# Tuning an antibody against a GIY-YIG domain

The target is a bacterial GIY-YIG domain-containing protein, and the sequence used here may be just one domain of it.

Target sequence: MQFHTVYILKCNDGKFYTGCSSNFEQRLEAHQNGEVSFTKTRLPVTVVQLSQFIDKKKAYDFERYLKSGSGIAFRNKRLV

Starting antibody Fv: VH: QVQLQESGPGLVKPSQTLSLTCSFSGFNLRLNPLEMGWIRQPSGKGLEWLAYIDEEDDKEYNPSLKSRLTISKDTSKNQVSLKITSVTAADTAVYFCARLIRFIFKYWGQGTLVTVSS VL: DIQMTQSTSSLSASVGDRVTITCRASQRISDMLAWYQQKPGKAVKLLIYYASKLHSGVPSRFSGSGSGTDYTLTISSLQQEDFATYFCQQYYSFPWTFGQGTKLEIK

In silico complex, binder last:
């Protein structure tokens, strides 16, 4: 069974990064190795929220929502 | 920089199998997992989505081609391939491969013309 | 299957014109709509995704709008290089489908 993980990282400067991956461990390693431009200048990062989906479309939809204005408000109130 | 290049036979006889290969480079697969697709365009016509494949080998096909399609990938060679069996003149088209990010066709190859003719 | 309809197949305009191209989906697609530009002999280019988001490197004179079933692509001041064929496409559900295309020609 393939899972799609929508994840939230807390950066060293207190900002949050939202992403989506079918291989979260590999994706987190990329962040920690400075391969992602948003987080490379804000290391170290810590994992603060994971949400897993079987349905890829629902995972992509949720990631998009969390990056919107209303999704950021929801994240701040309910997820972090 | 993202690069995609289609390679195909140019000319195929009716009833044969059409085989296409897309060679790609410049993807950051640690940031976005592999998603690739094929689209075709008959001369003077619109675009028709054919197939999708992702990094986990999850596949989707356009049902209008009645299971004549097979998409596959070889990640060690940075290639994605498409086969179309039992071709007819209706399969004459320019064939594009494309890189998707989260279902969106972000980068397209230049396309390769395949003509099905006796 | 979701049918995407571009009711205008060909549109004539002059450099400097404001141009709108419309696209209608046969059902709601939750803004999962993209716009593409195609010129003869060239790779297809993504312009707009998620109905209104401008793809990197696309000039700001291009914009997308709409929701539900009705979507538009707008070119605010037409340039010589914008004469091309424009396709909308839904990626809400498989099979992914394109509109028939709207060819923008010089008047």
């Amino acid at each position: 069974m393939q899972f799609h993980t929508v994840y939230i990282l807390k950066c060293n400067d207190g900002k949050f990064y939202t992403g989506c991956s079918s291989n979260f461990e590999q994706r987190l390693e990329a962040h920690q190795n400075g391969e992602v431009s948003f987080t490379k200048t804000r290391l170290p990062v810590t994992v603060v929220q994971l949400s897993q989906f079987i349905d890829k479309k629902k995972a992509y939809d949720f990631e998009r929502y969390l990056k919107s204005g209303s999704g950021i408000a929801f994240r701040n109130k309910r997820l972090v | 920089q993202v690069q995609l290049q289609e390679s195909g036979p140019g000319l195929v006889k009716p009833s044969q199998t059409l085989s296409l290969t897309c060679s790609f480079s410049g993807f950051n697969l640690r940031l976005n997992p592999l998603e690739m697709g094929w689209i075709r365009q008959p001369s003077g016509k619109g675009l028709e989505w054919l197939a999708y494949i992702d990094e986990e080998d999850d596949k989707e096909y356009n049902p209008s081609l009645k299971s004549r399609l097979t998409i596959s990938k070889d990640t060690s060679k940075n290639q994605v391939s498409l086969k179309i069996t039992s071709v007819t003149a209706a399969d004459t088209a320019v064939y594009f491969c494309a890189r998707l990010i989260r279902f969106i066709f972000k980068y397209w190859g230049q396309g390769t013309l395949v003509t099905v003719s006796s | 299957d979701i049918q995407m309809t571009q009711s205008t197949s060909s549109l004539s305009a002059s450099v400097g014109d404001r141009v709108t191209i419309t696209c209608r989906a046969s059902q709601r697609i939750s803004d999962m709509l993209a716009w593409y530009q195609q010129k003869p002999g060239k790779a297809v280019k993504l312009l707009i995704y998620y109905a209104s988001k401008l793809h990197s490197g696309v000039p700001s004179r291009f914009s997308g709008s709409g929701s539900g079933t009705d979507y538009t692509l707008t070119i605010s001041s037409l340039q010589q290089e914008d004469f091309a064929t424009y396709f909308c496409q839904q990626y809400y559900s498989f099979p992914w489908t394109f509109g028939q295309g709207t060819k923008l020609e010089i008047k």

The site includes a helical face carrying Lys56, Lys57, Tyr60, Asp61, Glu63 and Arg64. Another helix contributes Arg27 and Ala30, strands supply His4, Tyr17 and Cys20, and loops add Gln2, Ser22, Glu35 and Val36.

Antibody residues carry H: or L: for the heavy or light chain and are numbered sequentially along each; target residues have no prefix. All structures and binding effects here are model predictions, and experiments might show something different.

## The helical face and the heavy-chain loops

Problem 1: Which way does affinity move with H:Glu56 to Leu, H:Phe103 to Tyr and L:Met32 to Glu?

Solution: Sharply upward, by prediction. L:Met32 only rests against Lys57, whereas glutamate forms salt bridges with Lys57 and Arg64, despite having Asp61 nearby. H:Leu56 keeps the Gln2 contact and adds Ser22, while H:Tyr103 lies against Lys56, Lys57 and Tyr60 as phenylalanine does. Charge pairing is a plausible cause, though no substitution is isolated. All three carry forward into the best design so far.

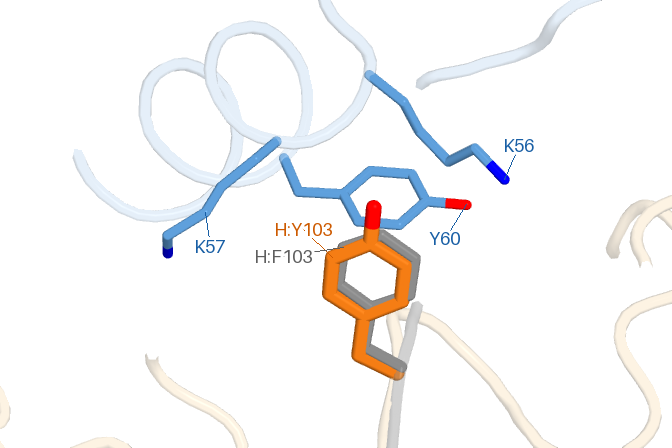
H:Phe103 to Tyr beside Lys56, Lys57 and Tyr60, with the old side chain gray, the new one orange and target residues blue. Here and below, any dashes link polar atoms that lie close in one sampled model; some don't hold up in repeat predictions, and the text doesn't count them.

Problem 2: Is a variant with H:Arg30, H:Glu35 and H:Glu55 all changed to Leu better, worse or the same?

Solution: Far worse in predicted binding. Beforehand, H:Arg30 pairs with the target's Glu29 and Glu35, H:Glu35 hydrogen-bonds to Tyr60, and H:Glu55 to Ser22. Leucine side chains can make none of these bonds, but the variant cannot be placed reliably, so the costly change is unclear.

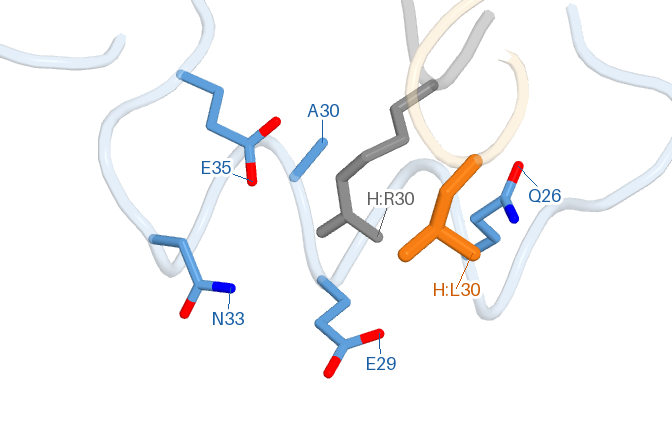
H:Arg30 to Leu, overlaid on the earlier pose near the target's Glu29, Ala30 and Glu35.

Problem 3: If built, would H:Arg30 to Asp, H:Leu31 to Tyr and L:Glu32 to Gln beat the best design so far?

Solution: Probably not; the variant is expected to fall far short. No trustworthy pose emerges. An acid facing Glu29 and Glu35, a bulkier group against Arg27 and the loss of a charged partner for Lys57 and Arg64 could each contribute.

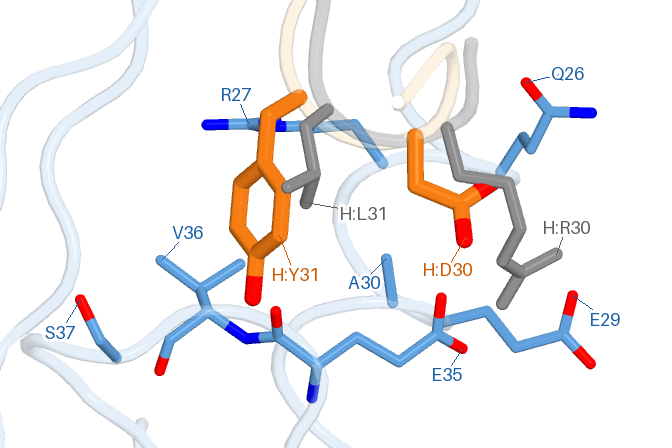
H:Arg30 to Asp and H:Leu31 to Tyr, overlaid on the earlier pose near Arg27, Glu29 and Glu35.

Problem 4: Predict how H:Leu31 to Asp shifts affinity.

Solution: Downward; affinity likely drops. In CDR-H1, leucine nestles against Arg27 and Glu35 and makes a backbone hydrogen bond to Arg27. Aspartate only grazes Arg27, Val36 and Ser37. Even beside an arginine, nonpolar packing seems worth more here than a negative charge.

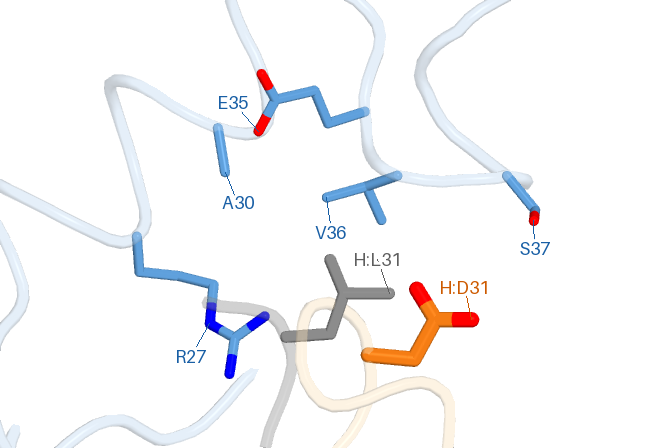
H:Leu31 to Asp among Arg27, Glu35, Val36 and Ser37.

Problem 5: Does H:Arg102 to Tyr leave binding better, worse or the same?

Solution: Much worse, as modelled. Both side chains reach from CDR-H3 to lie against Tyr60 and Glu63, but tyrosine turns the Glu63 salt bridge into a hydrogen bond. This suggests that the positive charge matters.

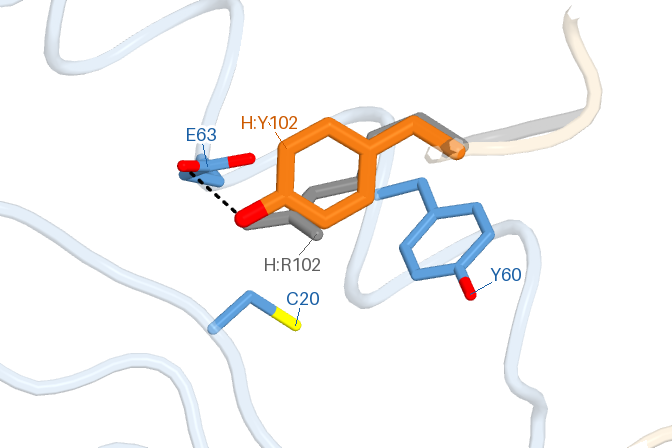
H:Arg102 to Tyr beside Cys20, Tyr60 and Glu63.

Problem 6: Would a variant with H:Leu56 to Ile, H:Tyr103 to Phe and L:Tyr50 to Arg outdo the best design so far?

Solution: Probably not; its predicted binding is weaker. H:Ile56 adds a His4 contact, and H:Phe103 keeps the same partners. L:Arg50 still leans on Arg64 but brings like charges together, making repulsion a reasonable, unproven explanation.

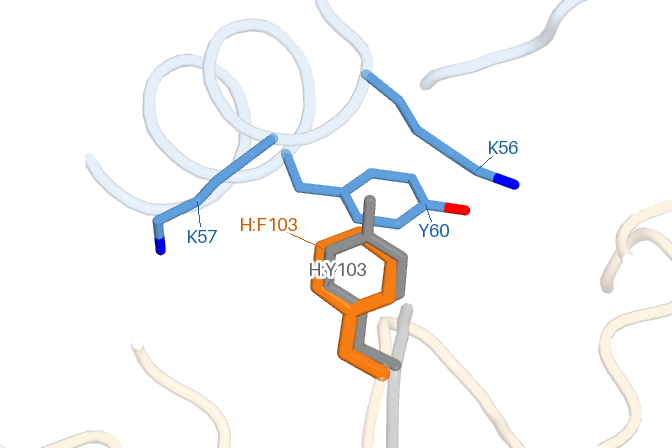
H:Tyr103 to Phe against Lys56, Lys57 and Tyr60.

Problem 7: In which direction do H:Pro33 to Tyr, H:Glu55 to Leu and H:Arg102 to Lys push affinity?

Solution: Downward, according to the model. H:Tyr33 gains fuller contact with Ser22, but H:Leu55 gives up the hydrogen bond to it. H:Lys102 preserves the Glu63 salt bridge while coming close to the positive Lys67, and H:Arg30 loses its packing. The round cannot separate these effects.

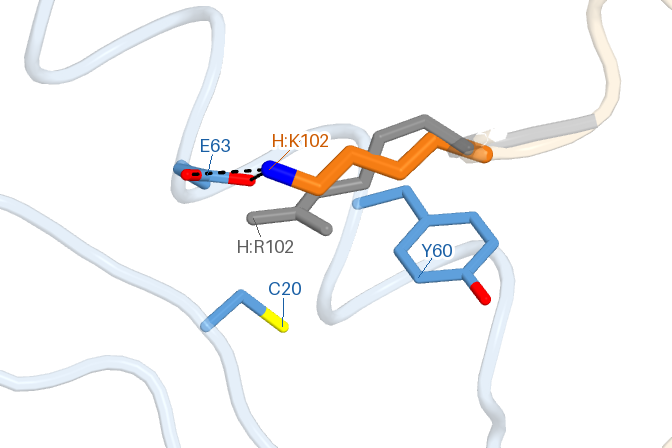
H:Arg102 to Lys beside Cys20, Tyr60 and Glu63.

## CDR-H1 and the Lys57 patch

Problem 8: Is H:Arg30 to Asp alone better, worse or the same as the best design so far?

Solution: Far worse, by prediction. Arginine lies along Gln26, Ala30 and Glu35 and forms salt bridges with Glu29 and Glu35. The aspartate variant has no dependable pose, but repulsion from those acids is a sensible inference.

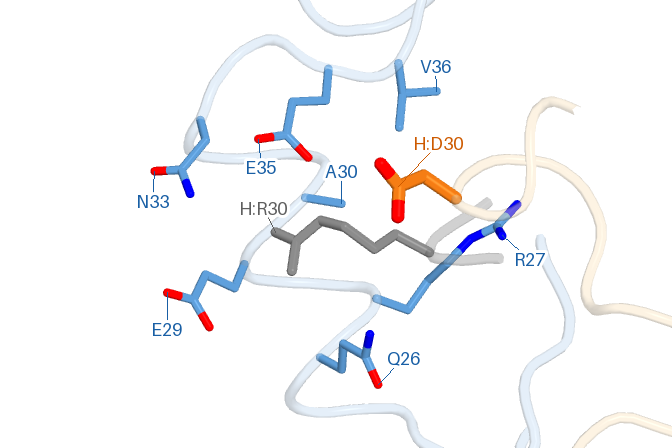
H:Arg30 to Asp near the target's Gln26, Glu29, Ala30 and Glu35.

Problem 9: Would H:Arg30 to Asp come out ahead if combined with H:Leu56 to Asp and H:Phe105 to Leu?

Solution: Probably not; it is expected to trail the best design so far. H:Asp30 makes only a backbone hydrogen bond to Arg27, and neighboring H:Leu31 loses its packing against Arg27 and Glu35. H:Asp56 hydrogen-bonds to Ser22, while neither residue at H:105 touches the target steadily. The loosened CDR-H1 may account for the drop.

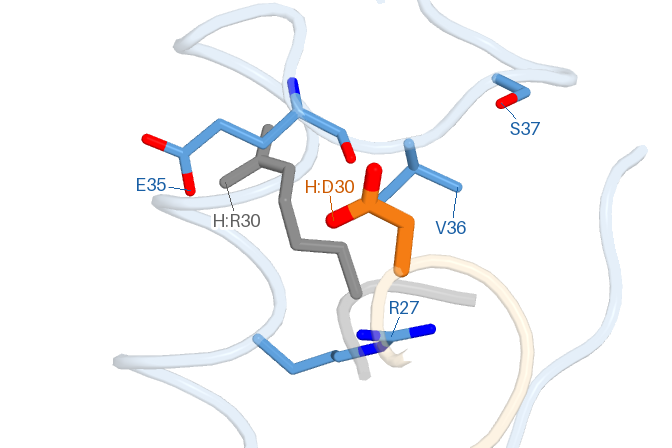
H:Arg30 to Asp near Arg27, Glu35 and Val36, with the old binder overlaid on the new pose.

Problem 10: Where does affinity go with H:Tyr103 to Phe, L:Glu32 to Asp and L:Tyr91 to Trp?

Solution: Upward; affinity likely rises, and all three substitutions carry forward. H:Phe103 keeps its partners, L:Asp32 keeps the bridges to Lys57 and Arg64, and L:Trp91 just brushes Lys57 where tyrosine has no steady contact. These local changes explain little. Elsewhere, H:Glu55 gains a salt bridge to Lys56 and H:Leu31 meets Val36, so the antibody may sit more favorably overall.

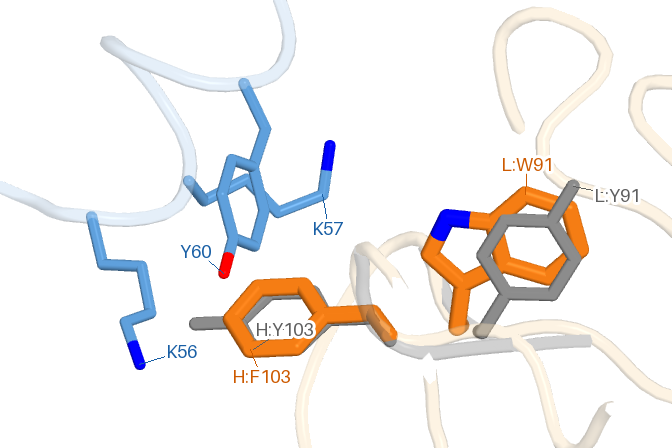
H:Tyr103 to Phe and L:Tyr91 to Trp around Lys56, Lys57 and Tyr60.

## Around Ser22 and Arg27

Problem 11: Is H:Leu56 to Asp better, worse or the same for binding?

Solution: About the same in the model, so leucine stays. Its packing against Gln2 and Ser22 gives way to hydrogen bonds with both, with Gln2 still in close contact. Meanwhile, H:Glu55 loses its bonds to Ser22 and Lys56, so gains and losses in CDR-H2 may cancel.

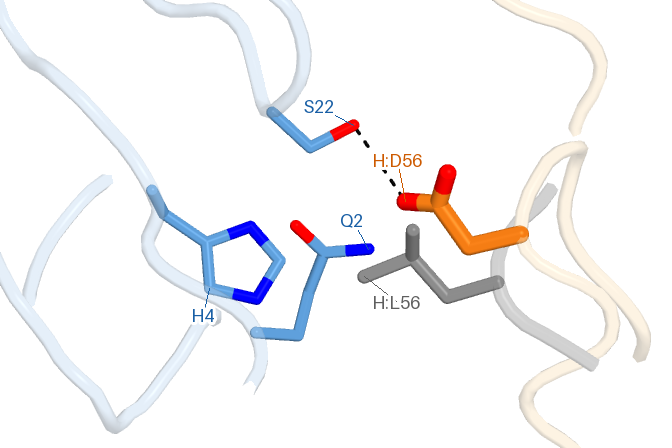
H:Leu56 to Asp beside Gln2, His4 and Ser22.

Problem 12: If made, would H:Glu55 to Tyr, L:Tyr50 to Thr and L:Tyr92 to Gln beat the best design so far?

Solution: Probably not; predicted binding falls a long way. H:Tyr55 still hydrogen-bonds to Ser22 but cannot form the Lys56 salt bridge. L:Thr50 still meets Arg64, and L:Gln92, like tyrosine, only skims Lys57. The lost charge pair and the smaller side chain at L:50 are both possible causes.

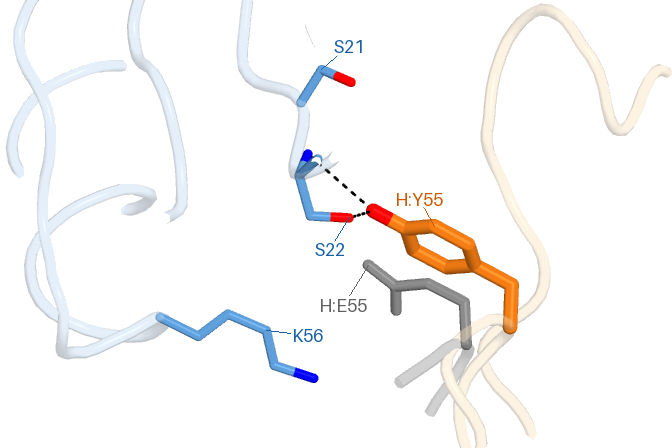
H:Glu55 to Tyr near Ser21, Ser22 and Lys56.

Problem 13: Predict the effect of H:Arg30 to Ile on affinity.

Solution: Affinity likely rises, and isoleucine joins the best design so far. The backbone hydrogen bond to Arg27 survives, while the Glu35 salt bridge and the packing against Ala30 and Glu35 disappear. The contacts do not explain the gain, but arginine's charge appears dispensable here.

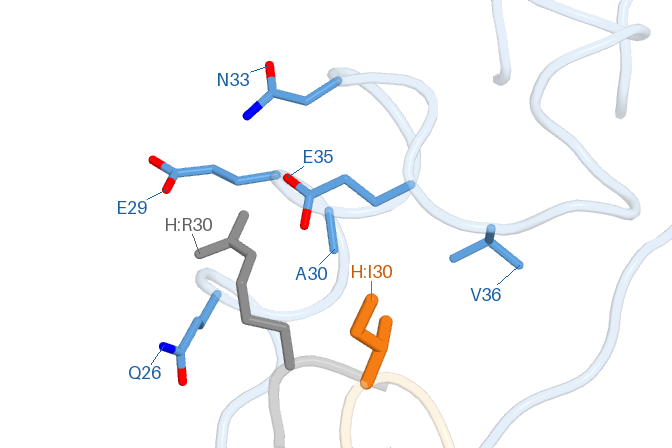
H:Arg30 to Ile near the target's Glu29, Ala30, Glu35 and Val36.

Problem 14: Do H:Ile30 to Asp, H:Leu56 to Asp and L:Tyr92 to Glu make binding better, worse or the same?

Solution: Far worse, as computed. L:Glu92 gains a salt bridge to Lys57, and H:Asp56 a hydrogen bond to Ser22. However, H:Asp30 loses the backbone bond to Arg27, and H:Leu31 no longer rests on Arg27 and Val36. Given rounds 8 and 11, H:Asp30 is the leading suspect.

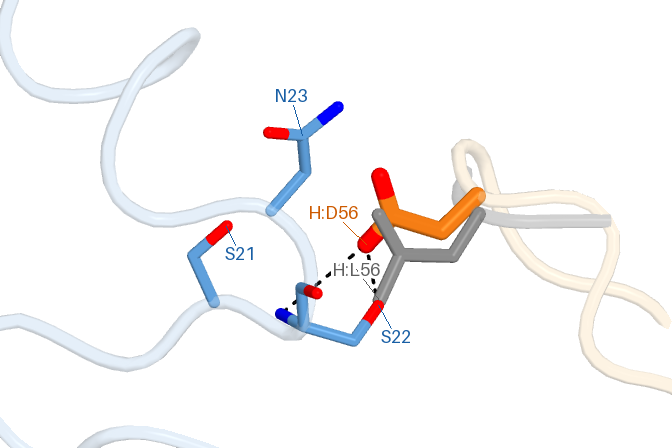
H:Leu56 to Asp beside Ser21, Ser22 and Asn23, with the old binder overlaid on the new pose.

## Across the heavy-chain footprint

Problem 15: Would H:Leu31 to Tyr, H:Glu35 to Leu and L:Trp91 to Leu surpass the best design so far?

Solution: Probably not; the variant is predicted to lag far behind. H:Tyr31 keeps Val36 but trades Arg27 for hydrogen bonds to Ser37. H:Leu35 cannot hydrogen-bond to Tyr60, and H:Tyr52 loses its bond to Lys56. L:91 remains a glancing contact, so the heavy-chain losses look like the stronger explanation.

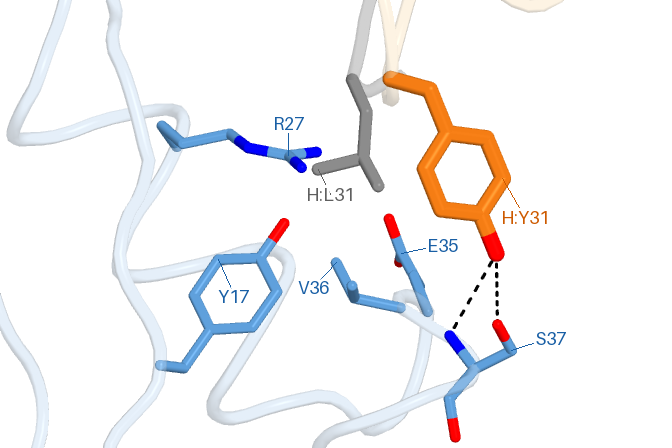
H:Leu31 to Tyr among Tyr17, Arg27, Val36 and Ser37.

Problem 16: How does affinity respond to H:Leu31 to Ile, H:Glu55 to Gln and H:Arg102 to Asn?

Solution: It likely drops steeply. The model finds no reliable binding arrangement. Neutral amides cannot replace the salt bridges from H:Glu55 to Lys56 and H:Arg102 to Glu63, and isoleucine may fit differently against Arg27 and Val36.

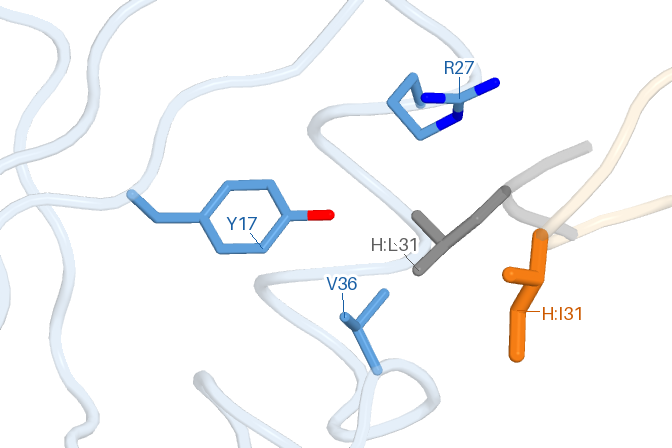
H:Leu31 to Ile, overlaid on the earlier pose beside Tyr17, Arg27 and Val36.

Problem 17: Is the variant with H:Tyr52 to His, H:Leu56 to Asn and H:Arg102 to Gly better, worse or the same?

Solution: Much worse, by prediction, and its pose is uncertain. Glycine removes the side chain that engages Tyr60 and Glu63, a plausible cost after round 5. The other substitutions may also disturb the hydrogen bond to Lys56 and the packing against Gln2 and Ser22.

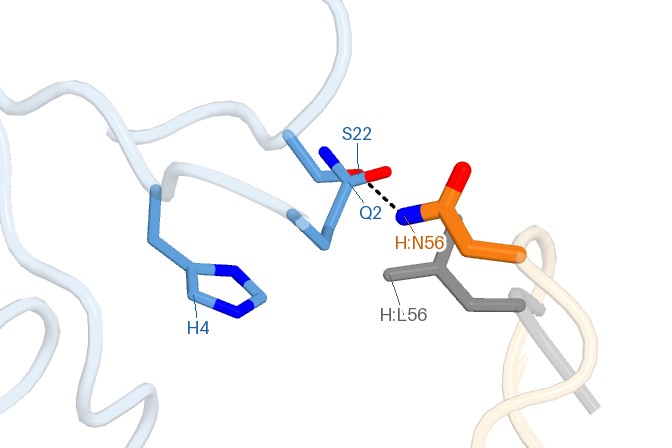
H:Leu56 to Asn near Gln2, His4 and Ser22.

Problem 18: If built, would H:Ile30 to His, H:Glu55 to Arg and H:Leu56 to Asp beat the best design so far?

Solution: Probably not; modelled binding is far weaker. The pose shifts, with H:His30 meeting Ser37 instead of Arg27 and H:Asp56 bonding to Ser21 and the Ser22 backbone. H:Arg55 leaves Ser22 and Lys56 for the Cys20 backbone and sits against Arg27, which may repel it. The H:Leu31 packing and the bond from H:Glu35 to Tyr60 are lost too.

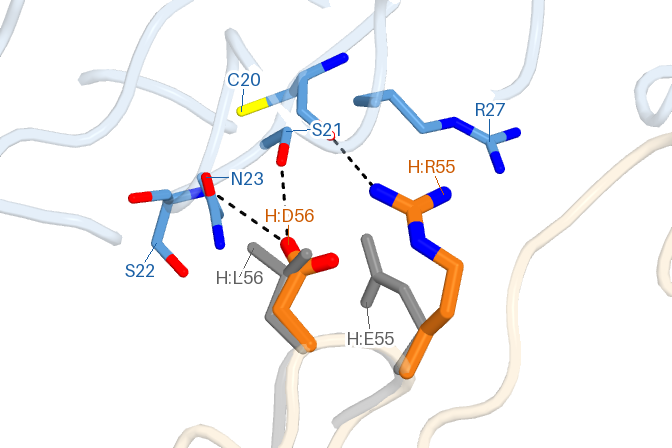
H:Leu56 to Asp and H:Glu55 to Arg near Cys20, Ser21, Ser22 and Arg27, with the old binder overlaid on the new pose.

## The whole interface

The best design overall comes from round 13: VH: QVQLQESGPGLVKPSQTLSLTCSFSGFNLILNPLEMGWIRQPSGKGLEWLAYIDELDDKEYNPSLKSRLTISKDTSKNQVSLKITSVTAADTAVYFCARLIRFIFKYWGQGTLVTVSS VL: DIQMTQSTSSLSASVGDRVTITCRASQRISDDLAWYQQKPGKAVKLLIYYASKLHSGVPSRFSGSGSGTDYTLTISSLQQEDFATYFCQQWYSFPWTFGQGTKLEIK

It differs from the start by H:Arg30 to Ile, H:Glu56 to Leu, L:Met32 to Asp and L:Tyr91 to Trp. Its interface is modelled with confidence, and it is predicted to bind far better than the starting antibody.

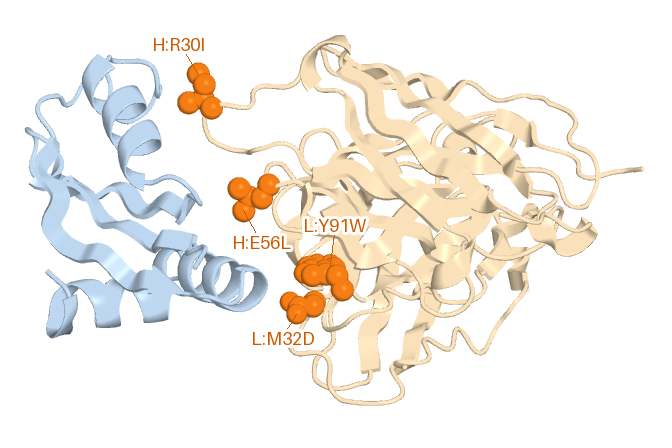
The final complex, with the target pale blue, the binder pale orange and side chains that differ from the start as orange spheres.

On the helical face, the predictions favor complementary charges around an aromatic ring. H:Phe103 lies against Lys56, Lys57 and Tyr60, while the acids H:Asp54 and H:Glu55 pair with Lys56, and L:Asp32 with Lys57 and Arg64. H:Arg102 pairs with Glu63 and has direct support from a single substitution. H:Glu35 and H:Tyr52 supply hydrogen bonds and L:Tyr50 covers Arg64, though these are only varied in combination.

Near Arg27, the predictions favor nonpolar side chains, H:Ile30 and H:Leu31, with their backbone hydrogen bonds intact. H:56 is more tolerant, accepting leucine or aspartate about equally.

The clearest choices to avoid are aspartate at H:30 or H:31 and tyrosine at H:102. More tentatively, the predictions disfavor removing the acids at H:35 and H:55, or placing a positive charge beside Arg64.